The target is an SLBB domain-containing protein from Verrucomicrobiales.

Target sequence: MVGCSSVEDNFHLGKEKPGNNFLSNQVIETQHVAIIKGQVNYQRGVTFYKTLTLTDAIKRCSGFTEFADLENVQITRGKEILRYDFSEINENKDIILEPNDVVEVPFKNPNFQKNN

Starting nanobody, numbered sequentially along the chain: EVQLVESGGGQVETGGSLRLSCQASGSTETPRLMAWFRQRPGKEREFVATIAGYGGITTYGSSVKGRFTISRDNAKSTVYLQMNSLKPEDTAVYYCYAKLKGSRSWGQGTQVTVSS

Structure prediction before any mutation:
Amino acid sequence: MVGCSSVEDNFHLGKEKPGNNFLSNQVIETQHVAIIKGQVNYQRGVTFYKTLTLTDAIKRCSGFTEFADLENVQITRGKEILRYDFSEINENKDIILEPNDVVEVPFKNPNFQKNN
Amino acid sequence: EVQLVESGGGQVETGGSLRLSCQASGSTETPRLMAWFRQRPGKEREFVATIAGYGGITTYGSSVKGRFTISRDNAKSTVYLQMNSLKPEDTAVYYCYAKLKGSRSWGQGTQVTVSS
């Protein structure tokens, strides 16, 4: 089947451009995205193909800002809202992100530096 | 309970460097979050740097970013603060902080004095 690999965004355009040129029969790996926002240095969508840990996602956002509340990292997954203390994550119990997860790193309590 | 002991403070001229160390002891677990704070004369304690998670994600206060580097040696349960390009406004008592499951600990502090 020629050119139909672009159905989702070519459906409305009637494009057959991939079929006009060389077509690859290679298997296309499904790309997933998780959204990382809030108090990270570089808010972004983080793409992955198989497994993405919360730690790796934060690293790809260049880490936390100085205002980040690491104790209340929120993940919105479909209808669920999950909360994690990033400072307690270890290598054996890191959080595995799923496609379309939205990670929000909240702004910390203004008194955090004084009271901790 | 975790006990924190800072060392490496002292006097240095403007533009100089110092390396602070903080060794954690008294716990069977290495803290996953360790940090440095400082208290400048007449000021409230302020954030300097953290290193968090098993992945070692670092965060810096805006006044030290690019000049200071936090690192750790998990085998020695020690966190370091490499301070380069020191300025008189970096004069402060520097405190080590660690968060372990269920507890938070502060060191007694080490004085850093940067002369003109």

All structures and outcomes here are computed predictions rather than measurements, and real binding may differ.

The first mutant, p.Gly55Asp/p.Arg104Tyr, is strongly disfavored by the calculation and cannot be placed reliably on the target. In the starting binder, the Gly55 backbone in CDR2 hydrogen-bonds to target Lys59, and Arg104 in CDR3 forms a salt bridge with target Glu71. Tyrosine cannot supply that charge, although either mutation could be responsible.

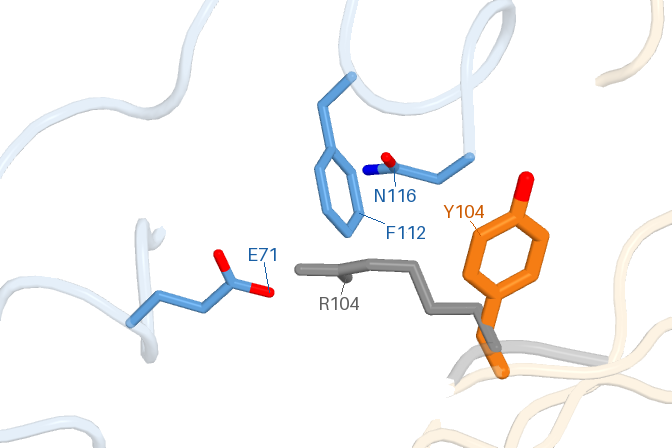
p.Arg104Tyr laid onto the earlier pose, with the old side chain gray, the new one orange and target Glu71, Phe112 and Asn116 blue. The close-ups each come from a single predicted structure, whose polar contacts are dashed; a bond that most other predictions lack is treated as absent in the text.

p.Ala52Leu/p.Leu100Val comes out ahead in the prediction and becomes the best design so far. In CDR2, Leu52 rests against target Phe86 as alanine did, while CDR3 position 100 makes no persistent contact with either side chain. Elsewhere, target Glu88 gains a salt bridge to binder Arg32 and a hydrogen bond to the backbone of binder Gly102.

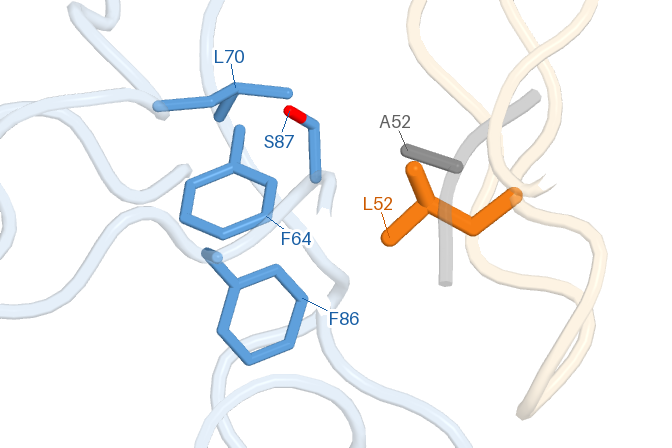
p.Ala52Leu with target Phe64, Leu70, Phe86 and Ser87.

p.Tyr54Arg/p.Gly55Leu/p.Thr59Val, all in CDR2, is expected to reduce affinity. Binder Tyr54 lies across target Thr55, Ile89, Asn90 and Glu91 and hydrogen-bonds to Asp94; arginine trades this for a salt bridge with Glu91. Binder Leu55 and Val59 make packing contacts, but the hydrogen bonds from these positions to target Lys59 and the Phe64 backbone disappear, as does the binder's Arg32 salt bridge. These polar losses may outweigh the added packing.

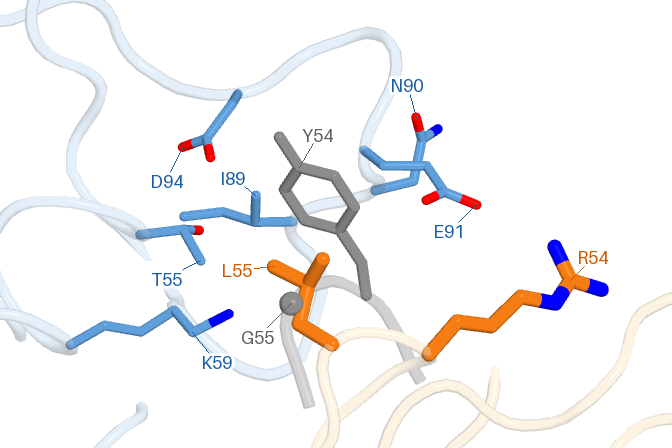
p.Tyr54Arg/p.Gly55Leu with target Thr55, Lys59, Glu91 and Asp94.

The calculation heavily disfavors p.Gly55Tyr/p.Lys99Arg/p.Lys101Ile and finds no dependable binding mode. In the best design so far, CDR3 Lys99 pairs with target Glu71, Asp85 and Glu88, whereas binder Lys101 only grazes Glu88. Arginine might fit this acidic cluster poorly, or tyrosine might crowd CDR2, but the effects cannot be separated.

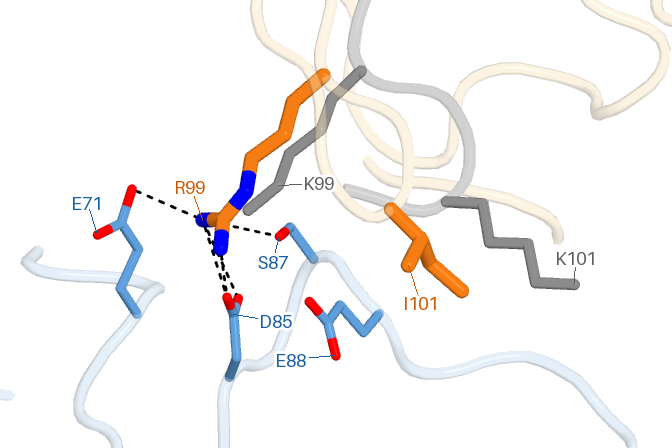
p.Lys99Arg/p.Lys101Ile with target Glu71, Asp85, Ser87 and Glu88.

The reversion p.Leu52Ala comes out about level in the prediction, and Leu52 stays. Both side chains contact target Phe86, so the extra bulk seems to add little. This points to p.Leu100Val as the source of the earlier gain, though no direct contact explains it.

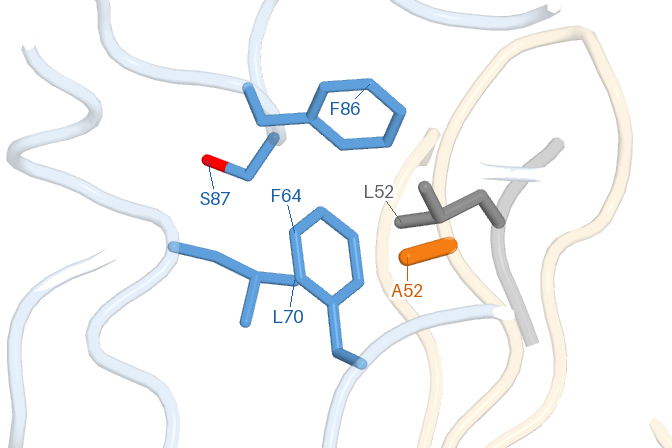
p.Leu52Ala with target Phe64, Leu70, Phe86 and Ser87.

p.Ile57Val is expected to reduce affinity sharply. Ile57 in CDR2 nestles among target Ile58, Lys59, Phe64 and Phe86. Valine, just one carbon smaller, no longer reaches Ile58 or Phe86, suggesting that this largely hydrophobic pocket needs to be filled.

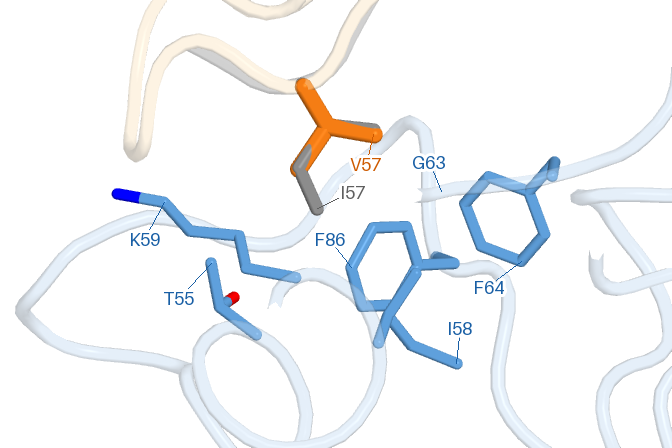
p.Ile57Val with target Ile58, Lys59, Phe64 and Phe86.

p.Leu33Pro/p.Ile57Thr/p.Lys101Arg falls far behind in the prediction, with no credible complex. Binder Leu33 in CDR1 and Lys101 make only light contact beforehand. A small polar threonine probably suits the pocket around binder position 57 poorly, though proline could also distort CDR1.

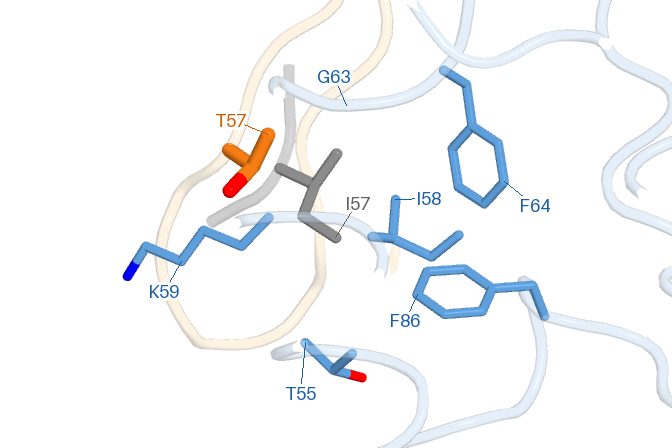
p.Ile57Thr with target Ile58, Lys59, Phe64 and Phe86.

p.Tyr54Ser/p.Lys101Phe/p.Arg104Tyr is disfavored by the calculation. Serine only skims the surface that binder Tyr54 covers and loses the hydrogen bond to target Asp94, while phenylalanine remains peripheral. Binder Tyr104 lies against target Asn116 instead of pairing with Glu71. Either lost polar interaction could contribute.

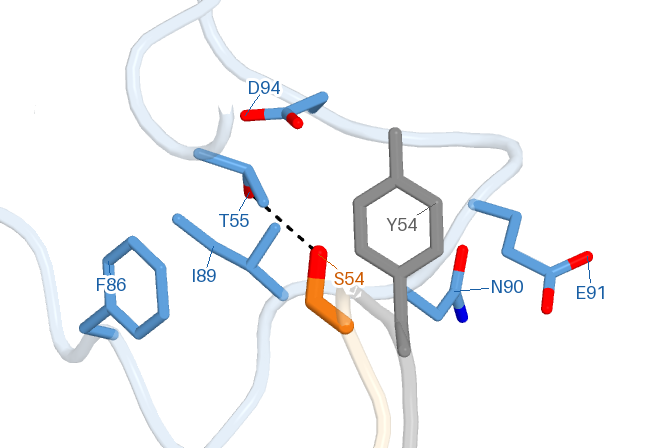
p.Tyr54Ser with target Thr55, Ile89, Asn90, Glu91 and Asp94.

With p.Tyr54Pro/p.Gly55Thr/p.Gly102Asn, affinity is expected to fall. Proline gives up nearly all of the tyrosine's contacts, and binder Asn102 loses the backbone hydrogen bond to target Glu88, although binder Lys101 gains one. The new threonine keeps the backbone bond to target Lys59, so the contact losses center on the other two mutations.

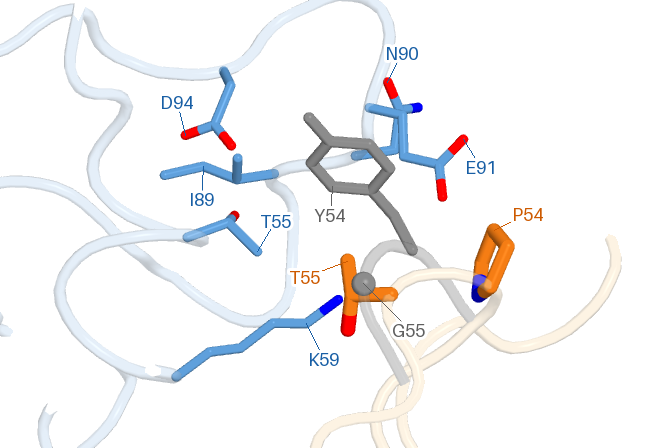
p.Tyr54Pro/p.Gly55Thr with target Thr55, Lys59, Glu91 and Asp94.

p.Arg32Ile/p.Arg104Gly comes out far behind, and the prediction settles on no convincing orientation. The two binder arginines form salt bridges with target Glu88 and Glu71, respectively. Removing both plausibly weakens the charge match with this acidic surface.

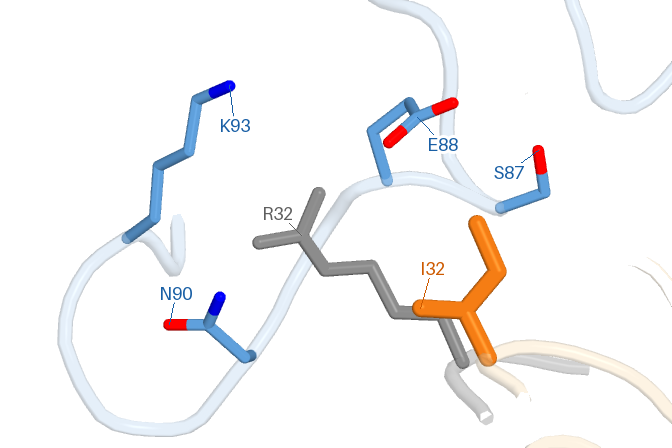
p.Arg32Ile with target Ser87, Glu88, Asn90 and Lys93.

The calculation strongly disfavors p.Arg32His/p.Ile57Tyr/p.Lys101Tyr, leaving its placement uncertain. Mostly neutral histidine is an unlikely substitute in the salt bridge to target Glu88, and tyrosine may overfill the pocket that holds binder Ile57. This mutant does not distinguish the causes.

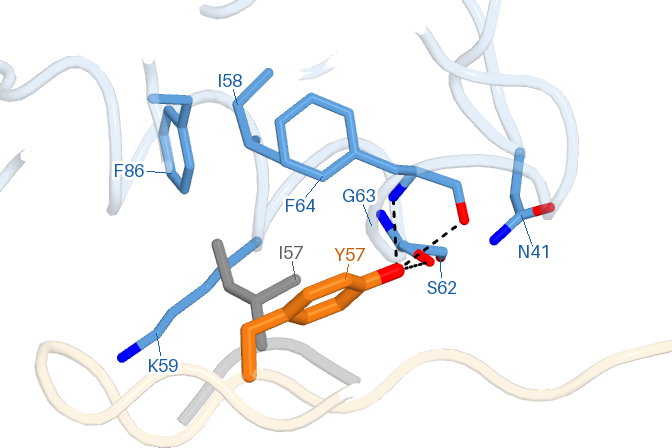
p.Ile57Tyr with target Asn41, Ile58, Ser62, Phe64 and Phe86.

A large drop in affinity is expected from p.Ile57Ala, for which no trustworthy complex emerges. A methyl group probably cannot span the space between target Ile58, Phe64 and Phe86, consistent with the valine result.

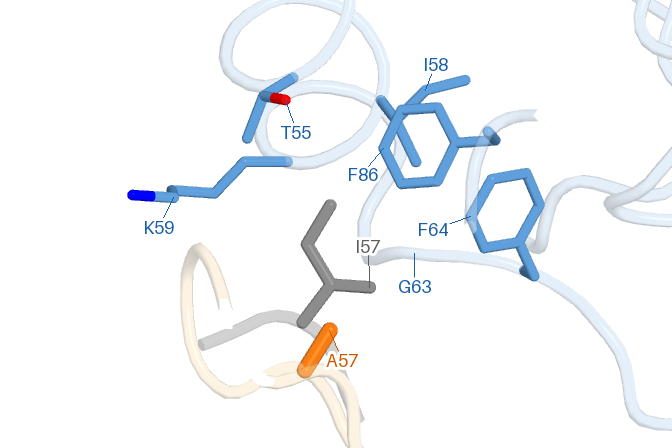
p.Ile57Ala with target Ile58, Lys59, Phe64 and Phe86.

p.Lys99Leu lands far behind in the prediction. Leucine loses the salt bridges to target Glu71, Asp85 and Glu88 and merely brushes Ser87, to which lysine hydrogen-bonds. The bond from binder Gly102 to target Glu88 also goes. This cluster of carboxylates appears to need a positive partner.

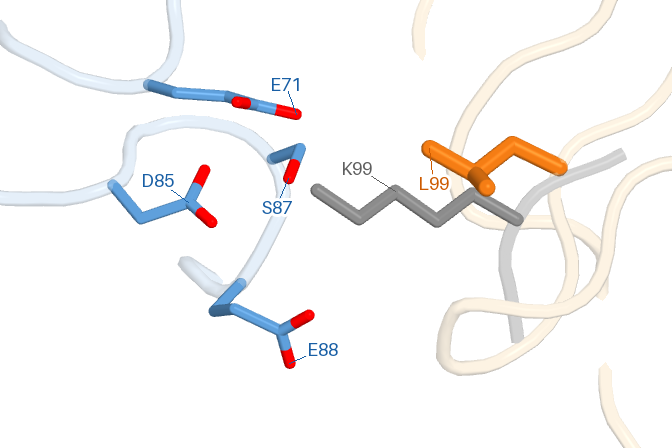
p.Lys99Leu with target Glu71, Asp85, Ser87 and Glu88.

On its own, p.Ile57Tyr is heavily disfavored by the calculation and has no well-defined position on the target. This mutation is therefore enough to disrupt the modelled interface. With smaller and larger replacements both faring poorly, the pocket seems to select for isoleucine's size and shape.

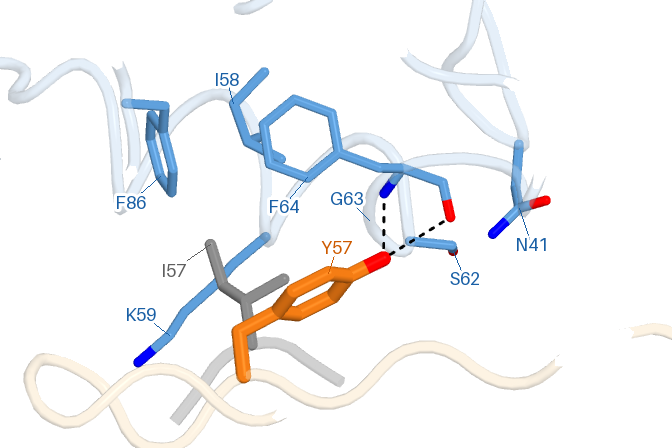
p.Ile57Tyr with target Ile58, Lys59, Gly63, Phe64 and Phe86.

p.Tyr54Asp is expected to enhance affinity and is carried forward. Its own contacts do not explain this: the tyrosine's packing is gone, aspartate sits near the like-charged target Glu91, and binder Gly55 loses its bond to target Lys59. However, binder Arg32 gives up its salt bridge with target Glu88 to pair with Glu91, lie against Ile89 and hydrogen-bond to the Phe86 backbone. Removing the ring may make room for this arrangement. The earlier serine and proline also removed it, but their effects are confounded by accompanying mutations.

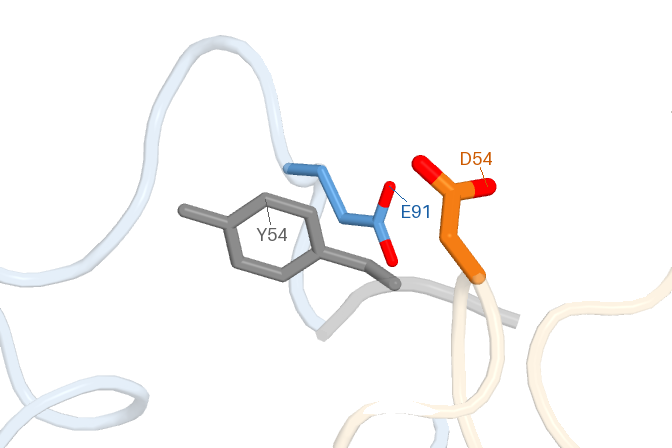
p.Tyr54Asp with target Glu91, the old binder laid onto the new pose.

Against this new best design so far, p.Val100Phe/p.Arg104Lys comes out far behind in the prediction. Binder Phe100 finds no lasting contact, and Lys104, though still positive, fails to keep the salt bridge to target Glu71, perhaps because it is shorter. Binder Arg32 also loses its newly acquired contacts and bonds to the target's Glu88 backbone instead.

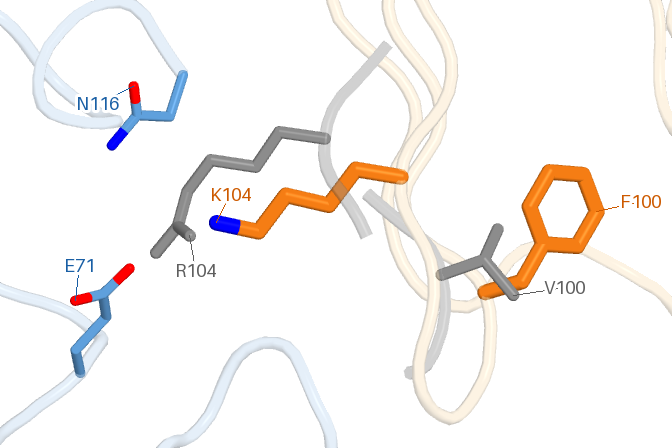
p.Val100Phe/p.Arg104Lys with target Glu71 and Asn116.

p.Arg32Tyr/p.Val100Thr/p.Arg104Val is expected to reduce affinity greatly and yields no reliable structure of the complex. Binder Val100 has only marginal contact, whereas the arginines pair with target Glu91 and Glu71. Loss of their charges is again a plausible cause.

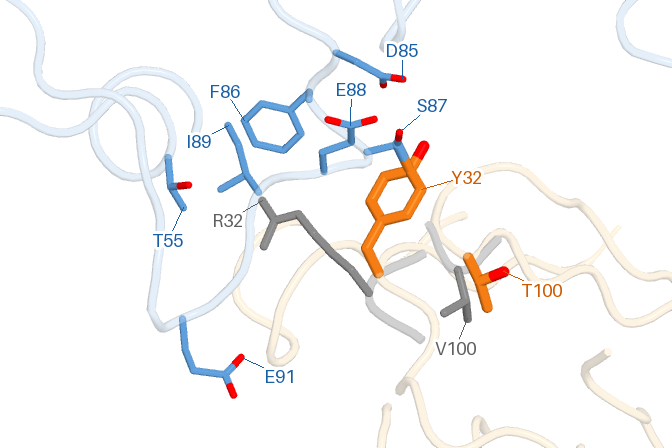
p.Arg32Tyr/p.Val100Thr with target Phe86, Ser87, Glu88, Ile89 and Glu91.

The calculation favors p.Gly53Val/p.Val100Leu/p.Ser103Ile, and all three mutations are kept. In CDR2, Val53 presses against target Glu91, which glycine hardly reaches. In CDR3, the restored Leu100 only grazes target Glu88, Ile103 makes no persistent contact, and Lys99 loses its hydrogen bond to target Ser87. Added packing or altered loop shape may explain the gain, but no single mutation can be credited.

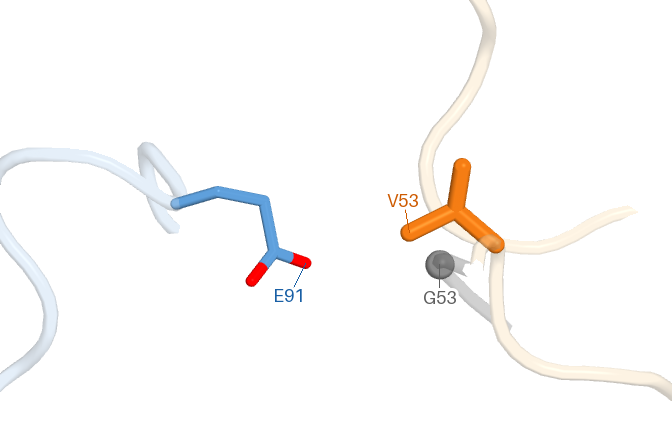
p.Gly53Val with target Glu91.

p.Gly102Gln comes out behind in the prediction. In CDR3, glutamine keeps the backbone hydrogen bond to target Glu88, adds packing against it and forms a hydrogen bond to Asp85. The contacts thus do not account for the result; the loop may prefer glycine's flexibility.

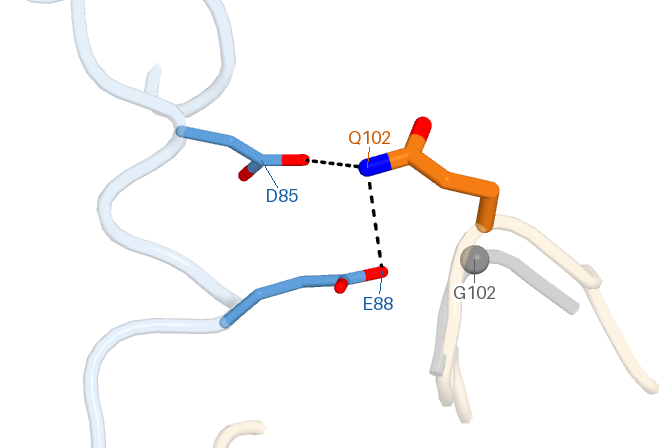
p.Gly102Gln with target Asp85 and Glu88.

The best design overall is p.Ala52Leu/p.Gly53Val/p.Tyr54Asp/p.Ser103Ile, with position 100 back at its original leucine. It comes out far ahead of the starting nanobody in the prediction, and its interface is modelled with moderate confidence.

Final sequence: EVQLVESGGGQVETGGSLRLSCQASGSTETPRLMAWFRQRPGKEREFVATILVDGGITTYGSSVKGRFTISRDNAKSTVYLQMNSLKPEDTAVYYCYAKLKGIRSWGQGTQVTVSS

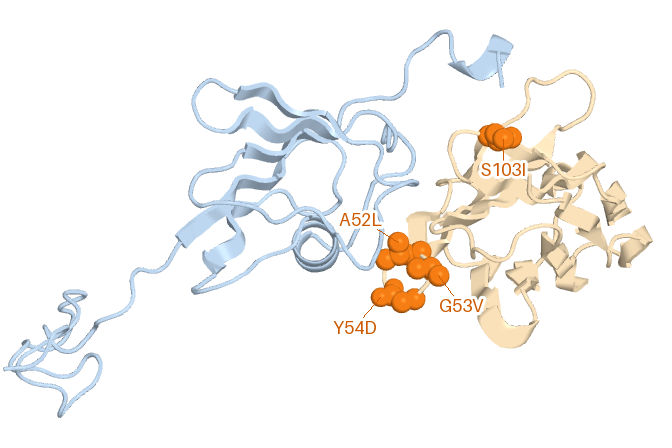
The final complex, with the target pale blue, the binder pale orange and side chains that differ from the start as orange spheres.

For this target, the predictions favor a binder that combines a close hydrophobic fit with well-placed positive charges. The clearest requirements are binder Ile57, in the pocket formed by target Ile58, Lys59, Phe64 and Phe86, and binder Lys99, against target Glu71 and Asp85. Binder Arg32 and Arg104 extend the charge match to target Glu91 and Glu71, although they are changed only in combined mutants.

Around these anchors, binder position 52 accepts alanine or leucine against target Phe86. Aspartate is favored over tyrosine at binder position 54 and forms a salt bridge with target Lys59 in the final model. Binder Thr59 hydrogen-bonds to the target's Phe64 backbone, and the backbone of binder Lys101 and Gly102 holds target Glu88. The predictions argue against shrinking or enlarging binder Ile57, making position 99 hydrophobic, removing both arginines, or replacing Gly102 merely to add contacts.